# Binder design against an Aquincola PEP-CTERM protein

The target is a PEP-CTERM sorting domain-containing protein from Aquincola.

Target sequence: MSACNLRSIVAAAALVAASAAGAADFTVSAKDNCACDNATGAATVSLLAGQSFSVSVNPSQLWAAGDELRWSNADGLVGDRYATLNDGSGQPVGTQIGMSFGNLTQGSLAAPYGALVGQIGGGDFFLVGTSYTGQAASAGLLKLYYWDAGSADNIGSITASVNVSAVPEPGTYALMAGGLALVGFLARRRRA

Starting minibinder: MSDEEMERKARIMLTRLAKRLRRRHPGMSDDEIEEKLYRQFMKGPPHLGDDWFNRFIRRLRAQ

Predicted starting complex, target first:
């Protein structure tokens, strides 16, 4: 005989916990997912309004806005960068491969060229970088972009790990449903 | 960033790209190199305009 009662209780708690989606990896291409040239961003996860989520990218993963001096990680072109072994740049170790180039402004966001940027649904762009934690301002699909004004000579891709937290107040929904059921049960027990 | 700093960064970036293209692709024509430089220049950063780029190319050719 199976332990149905224990699994039923765990299943109710696991149902609440199962609304807490886990982490998933998504490739974002500097060329194909540029916030430019009518490209659409890399689709990731759908979010509910108010839902907490995080995005992380290995800070050693590099991509580029062009062949020379435009290599950066997902934080973008924010300072001098020198080549390291097997970094994807194809340059000898110690060669300068990046430098700062200031901000690009599109919509309401001013952010470094080459940064990882997000958008939820048709909402405002926001800076992600190598590490981001926040809440969805509105429901929608989270898309990730390479922040640049043109895509033609963009190089490389990064892997973004997207982690979505539990649906806000899953215990609240259970308590509300249980409370309504209890009220309805007590009302039906009344003798007329 | 000042206009002078932007011009300096543009000269550094474009000069290094030209040298790398010639080293990596010795058969590439001057016209093809200039097209690749212009493409990088037009997308930015930095954004300086076509007159600046044409002066840069003339100076580069004179060397």

All structures and outcomes here are model predictions, not experimental results.

## The helices and the loop after helix 2

Problem: Binder R24, in helix 1, grazes target Q91; L60, in helix 3, has no steady contact. Is the R24K, L60W mutant predicted to bind worse than the starting design?

Solution: No, better, and it becomes the running best. Neither new residue keeps a steady contact, and binder K43 now sits near the like-charged target R70, so the contacts leave the gain unexplained.

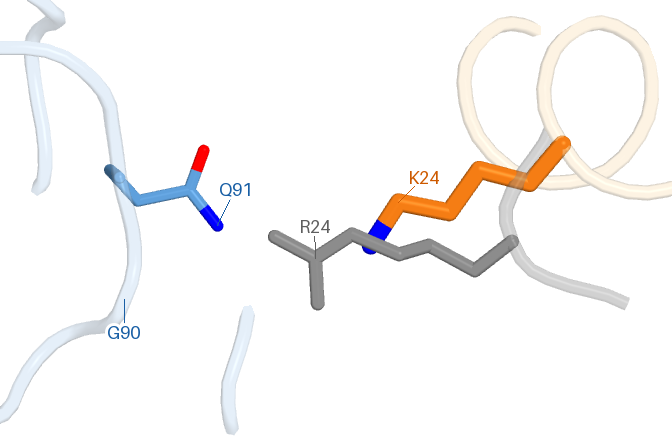
R24K near target G90 and Q91, with the old side chain gray, the new one orange and target residues blue. Here and below, any dashes link polar atoms that lie close in one sampled model; some don't hold up in repeat predictions, and the text doesn't count them.

Problem: Binder K43, in helix 2, hydrogen-bonds to target N154 and the A65 backbone, while loop residue P46 rests on target F101. How do K43S and P46F alter predicted recognition?

Solution: Recognition worsens, and no reliable pose emerges. Serine may be too short for lysine's bonds, or the loop may need proline's stiffness.

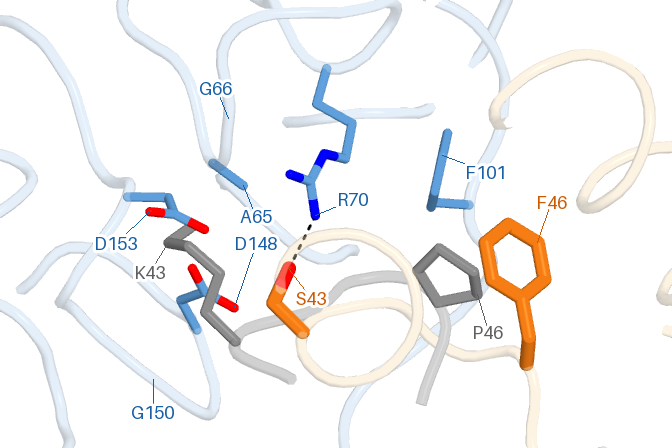
K43S and P46F with target A65, R70, F101 and D153.

Problem: Binder M1 lies against target F101, K9 in helix 1 touches target M99 and hydrogen-bonds to S100, and loop residue G44 skims target A65, R70 and D148. Would the binder bind better or worse after M1L, K9A and G44L?

Solution: Better, by prediction, so all three are carried forward. Each new residue touches target F101, as binder M13 now does. Burying that aromatic ring plausibly outweighs the lost S100 bonds, though no single change can be credited.

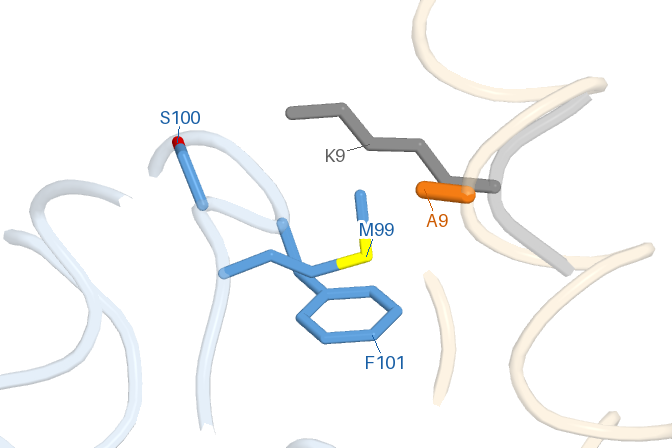
K9A beside target M99, S100 and F101.

Problem: Binder K43 now forms a salt bridge with target D148 and hydrogen-bonds to A65, Y113, G150 and N154. Say whether K43P hurts or helps predicted binding.

Solution: It hurts badly, leaving the binder's placement uncertain. Proline lacks both lysine's charged tip and a backbone NH, so it probably dismantles this network and may distort the helix end.

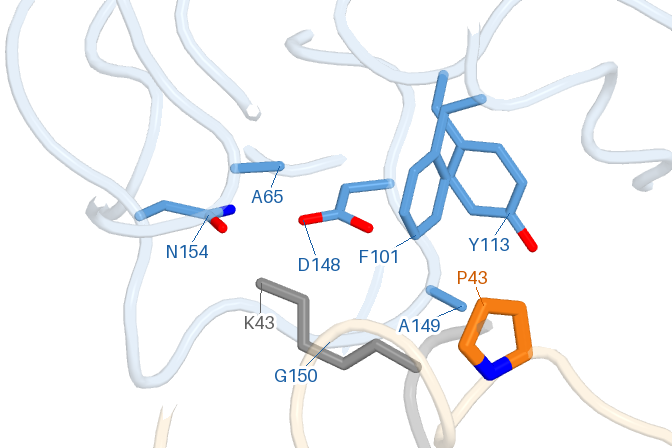
K43P among target A65, Y113, D148, G150 and N154.

Problem: Binder P45, in the loop, sits against target Y113. Is the P45Q mutant expected to bind worse than the running best?

Solution: Yes, far worse, with no dependable pose. Proline's ring likely suits the aromatic surface and steadies the loop in a way flexible, polar glutamine cannot.

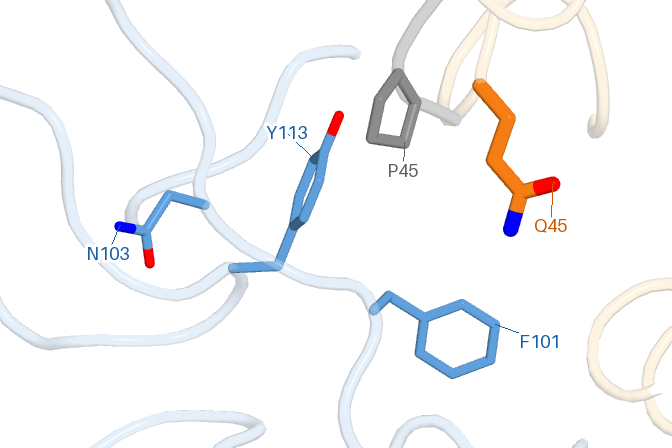
P45Q, laid onto the earlier design's pose, near target F101 and Y113.

## Contacts around target F101, E68 and D153

Problem: Binder A9 touches target M99 and F101, and R39 in helix 2 forms a salt bridge with target D153. How do A9S and R39A alter modelled recognition?

Solution: Recognition worsens sharply. S9 keeps the packing and adds a hydrogen bond to the target S100 backbone, whereas A39 loses steady contact. The missing salt bridge is the likelier cause.

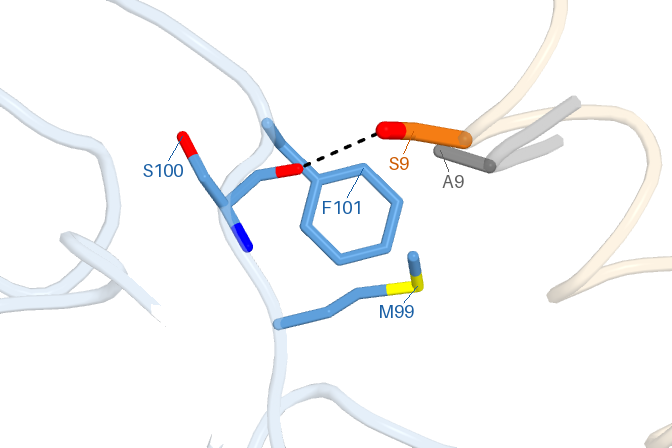
A9S beside target M99, S100 and F101.

Problem: Binder L1 contacts target F101 and G102. Would predicted binding be better or worse after L1M restores the original residue?

Solution: Better, and this mutant becomes the running best. Methionine touches the same two residues, so the contacts offer no explanation; its flexibility may allow an easier fit.

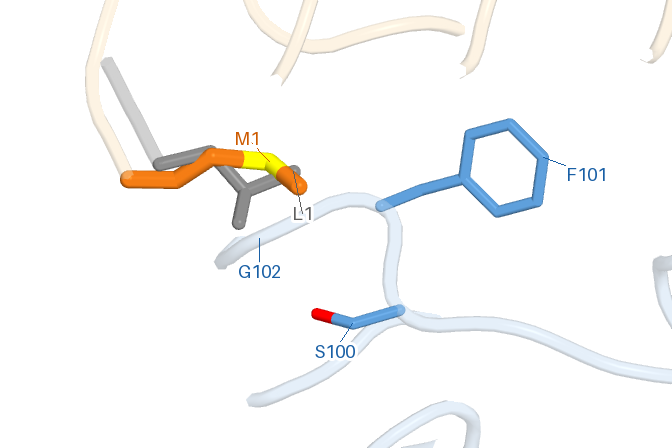
L1M near target S100, F101 and G102.

Problem: Binder A9 and L44 both touch target F101. R16, in helix 1, pairs with target E68, rests on L69 and hydrogen-bonds to the Q96 backbone. Say whether A9S, R16T and L44R together hurt or help predicted binding.

Solution: They hurt greatly, and the model finds no convincing pose. Threonine cannot replace arginine's reach or charge, and R44 brings charge to a greasy patch; either could be responsible, as could S9.

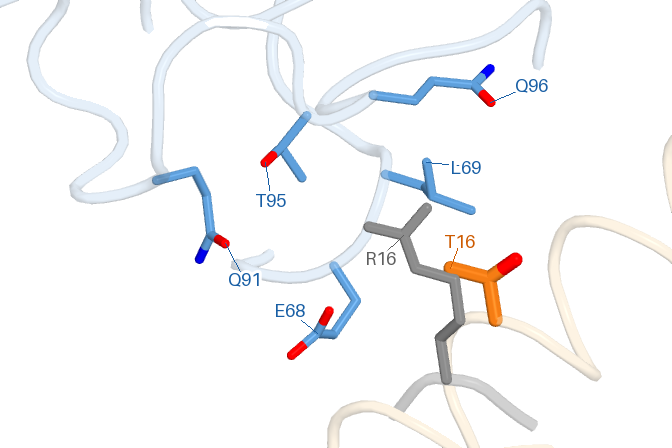
R16T near target E68, L69 and Q96.

Problem: Binder R20, in helix 1, forms salt bridges with target D67 and E68, while Q40, in helix 2, hydrogen-bonds to target R70 and D153. Is the R20N, Q40W mutant predicted to bind worse than the running best?

Solution: Yes, much worse, and its pose is unresolved. Asparagine gives up the charge pairing, and tryptophan may crowd a polar site.

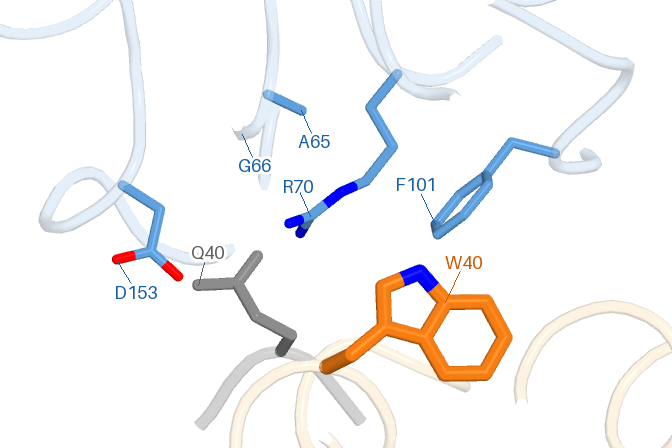
Q40W among target A65, R70, F101 and D153.

Problem: Binder M6, in helix 1, leans on target F101, and Q40 links target R70 and D153. How do M6E and Q40L alter predicted recognition?

Solution: Recognition worsens greatly, with no trustworthy placement. Both changes plausibly mismatch their surroundings: glutamate puts charge against a nonpolar ring, and leucine's side chain cannot hydrogen-bond.

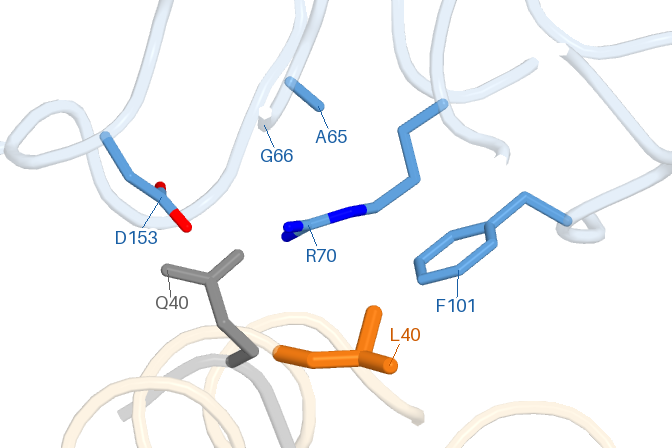
Q40L among target A65, R70, F101 and D153.

## Helix 1 and helix 2 against the target's loops

Problem: In helix 1, binder R8 brushes target M99 and L17 lies against target E68. Would the binder bind better or worse after R8Q and L17Y?

Solution: Far worse, the model predicts. Q8 has no steady contact and Y17 still touches target E68, which explains little. Tyrosine's bulk or the loss of a positive charge may matter.

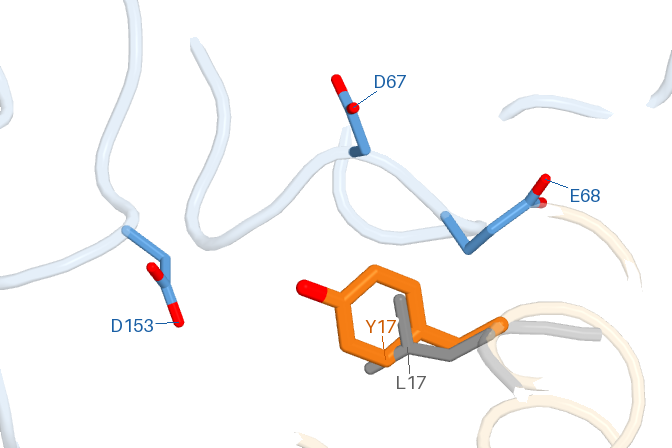
L17Y near target D67, E68 and D153.

Problem: Binder R8 only just reaches target M99, while A9 touches M99 and F101. Say whether R8K and A9R hurt or help predicted binding.

Solution: They help greatly, and both join the running best. K8 makes no steady contact, but R9 keeps the packing and hydrogen-bonds to the target S100 backbone. Elsewhere, binder Q40 gains a bond to the target A65 backbone and K43 packs against D148, while a few contacts fade.

Arginine's long stem and polar tip probably suit this mixed surface. R9 is not tested alone, however, and S9 makes similar contacts in a mutant that fares poorly, perhaps through losing R39.

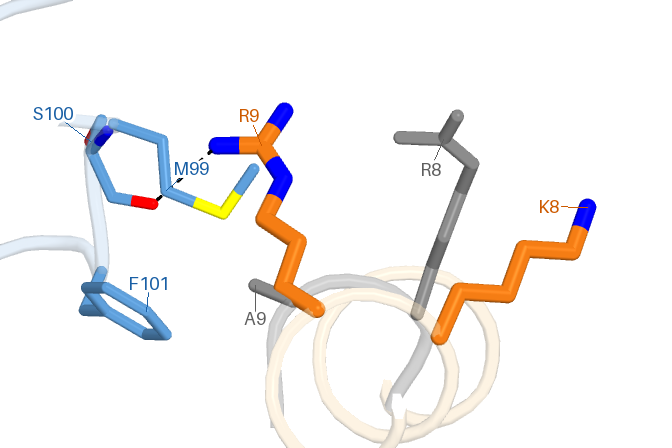
A9R and R8K beside target M99, S100 and F101.

Problem: Binder L17 touches target E68, and R20 lies against target D67 and forms a salt bridge with E68. Is the L17R, R20D mutant expected to bind worse than the running best?

Solution: Yes, far worse, without a credible pose. D20 would face two acidic residues, a likely repulsion that R17 does not appear to offset.

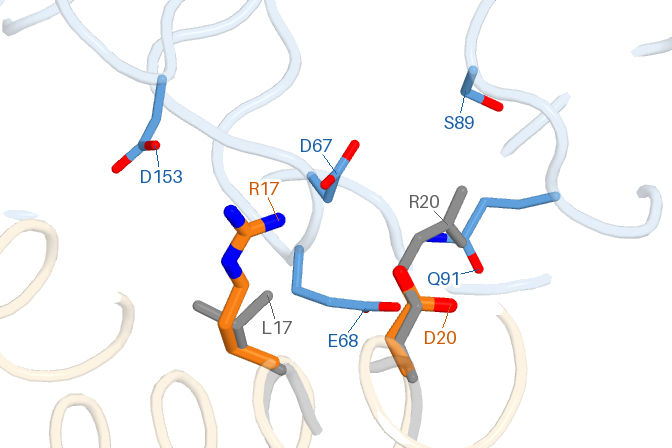
R20D and L17R, laid onto the earlier design's pose, near target D67 and E68.

Problem: Binder I12, in helix 1, grazes target L69, and Q40 hydrogen-bonds to target A65, R70 and D153. How do I12H and Q40L alter computed recognition?

Solution: Recognition worsens sharply. The pose shifts: H12 has no steady contact, L40 meets target F101, and binder M1 and M6 leave that ring. Losing glutamine's bonds probably unseats the binder, though H12 may contribute.

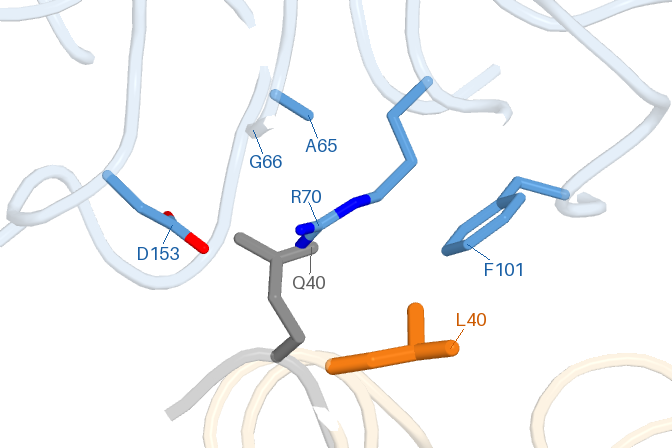
Q40L with target A65, R70, F101 and D153.

Problem: Binder R39 pairs with target D153, and K43 pairs with target D148 amid its hydrogen bonds. Would predicted binding be better or worse after R39M and K43M?

Solution: Much worse, with no clear pose. Methionine offers length without charge, suggesting that this acidic region needs at least one of the positive tips.

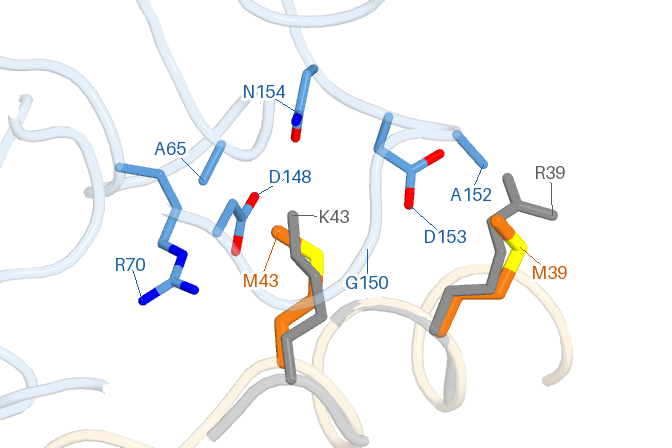
K43M and R39M, laid onto the earlier design's pose, near target D148, D153 and N154.

## What the target wants

The overall best is the mutant that adds R8K and A9R. It differs from the start by R8K, K9R, R24K, G44L and L60W, and is predicted to bind far better, with a confidently modelled interface.

Final sequence: MSDEEMEKRARIMLTRLAKRLRRKHPGMSDDEIEEKLYRQFMKLPPHLGDDWFNRFIRRWRAQ

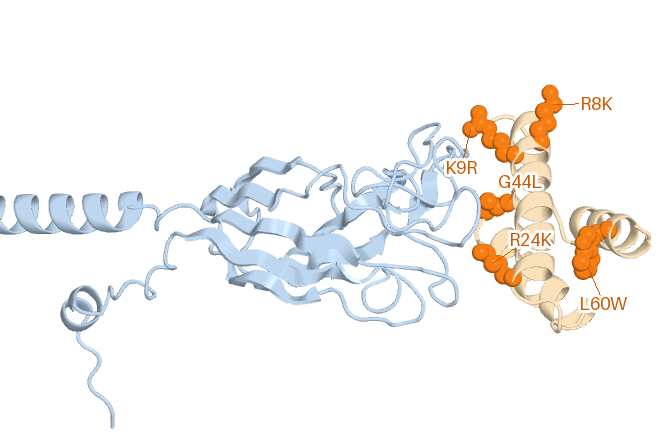
The final complex, with the target pale blue, the binder pale orange and side chains that differ from the start as orange spheres.

The predictions favor nonpolar cover for target F101, from binder M1, M6, M13 and L44, with P45 against target Y113. They favor arginine at binder position 9, lying along target M99 and F101 and bonding to the S100 backbone.

Around the target's acidic loops, they favor long, positive side chains: binder R16 and R20 at target E68, R39 at D153 and K43 at D148. Binder L17 packs against target E68, and Q40 supplies hydrogen bonds to target A65, R70 and D153.

Single changes argue most directly against proline at binder position 43 and glutamine at 45. Combined changes also suggest avoiding neutral or acidic replacements for those positive anchors, hydrophobic residues at 40, and charge at 6 or 44.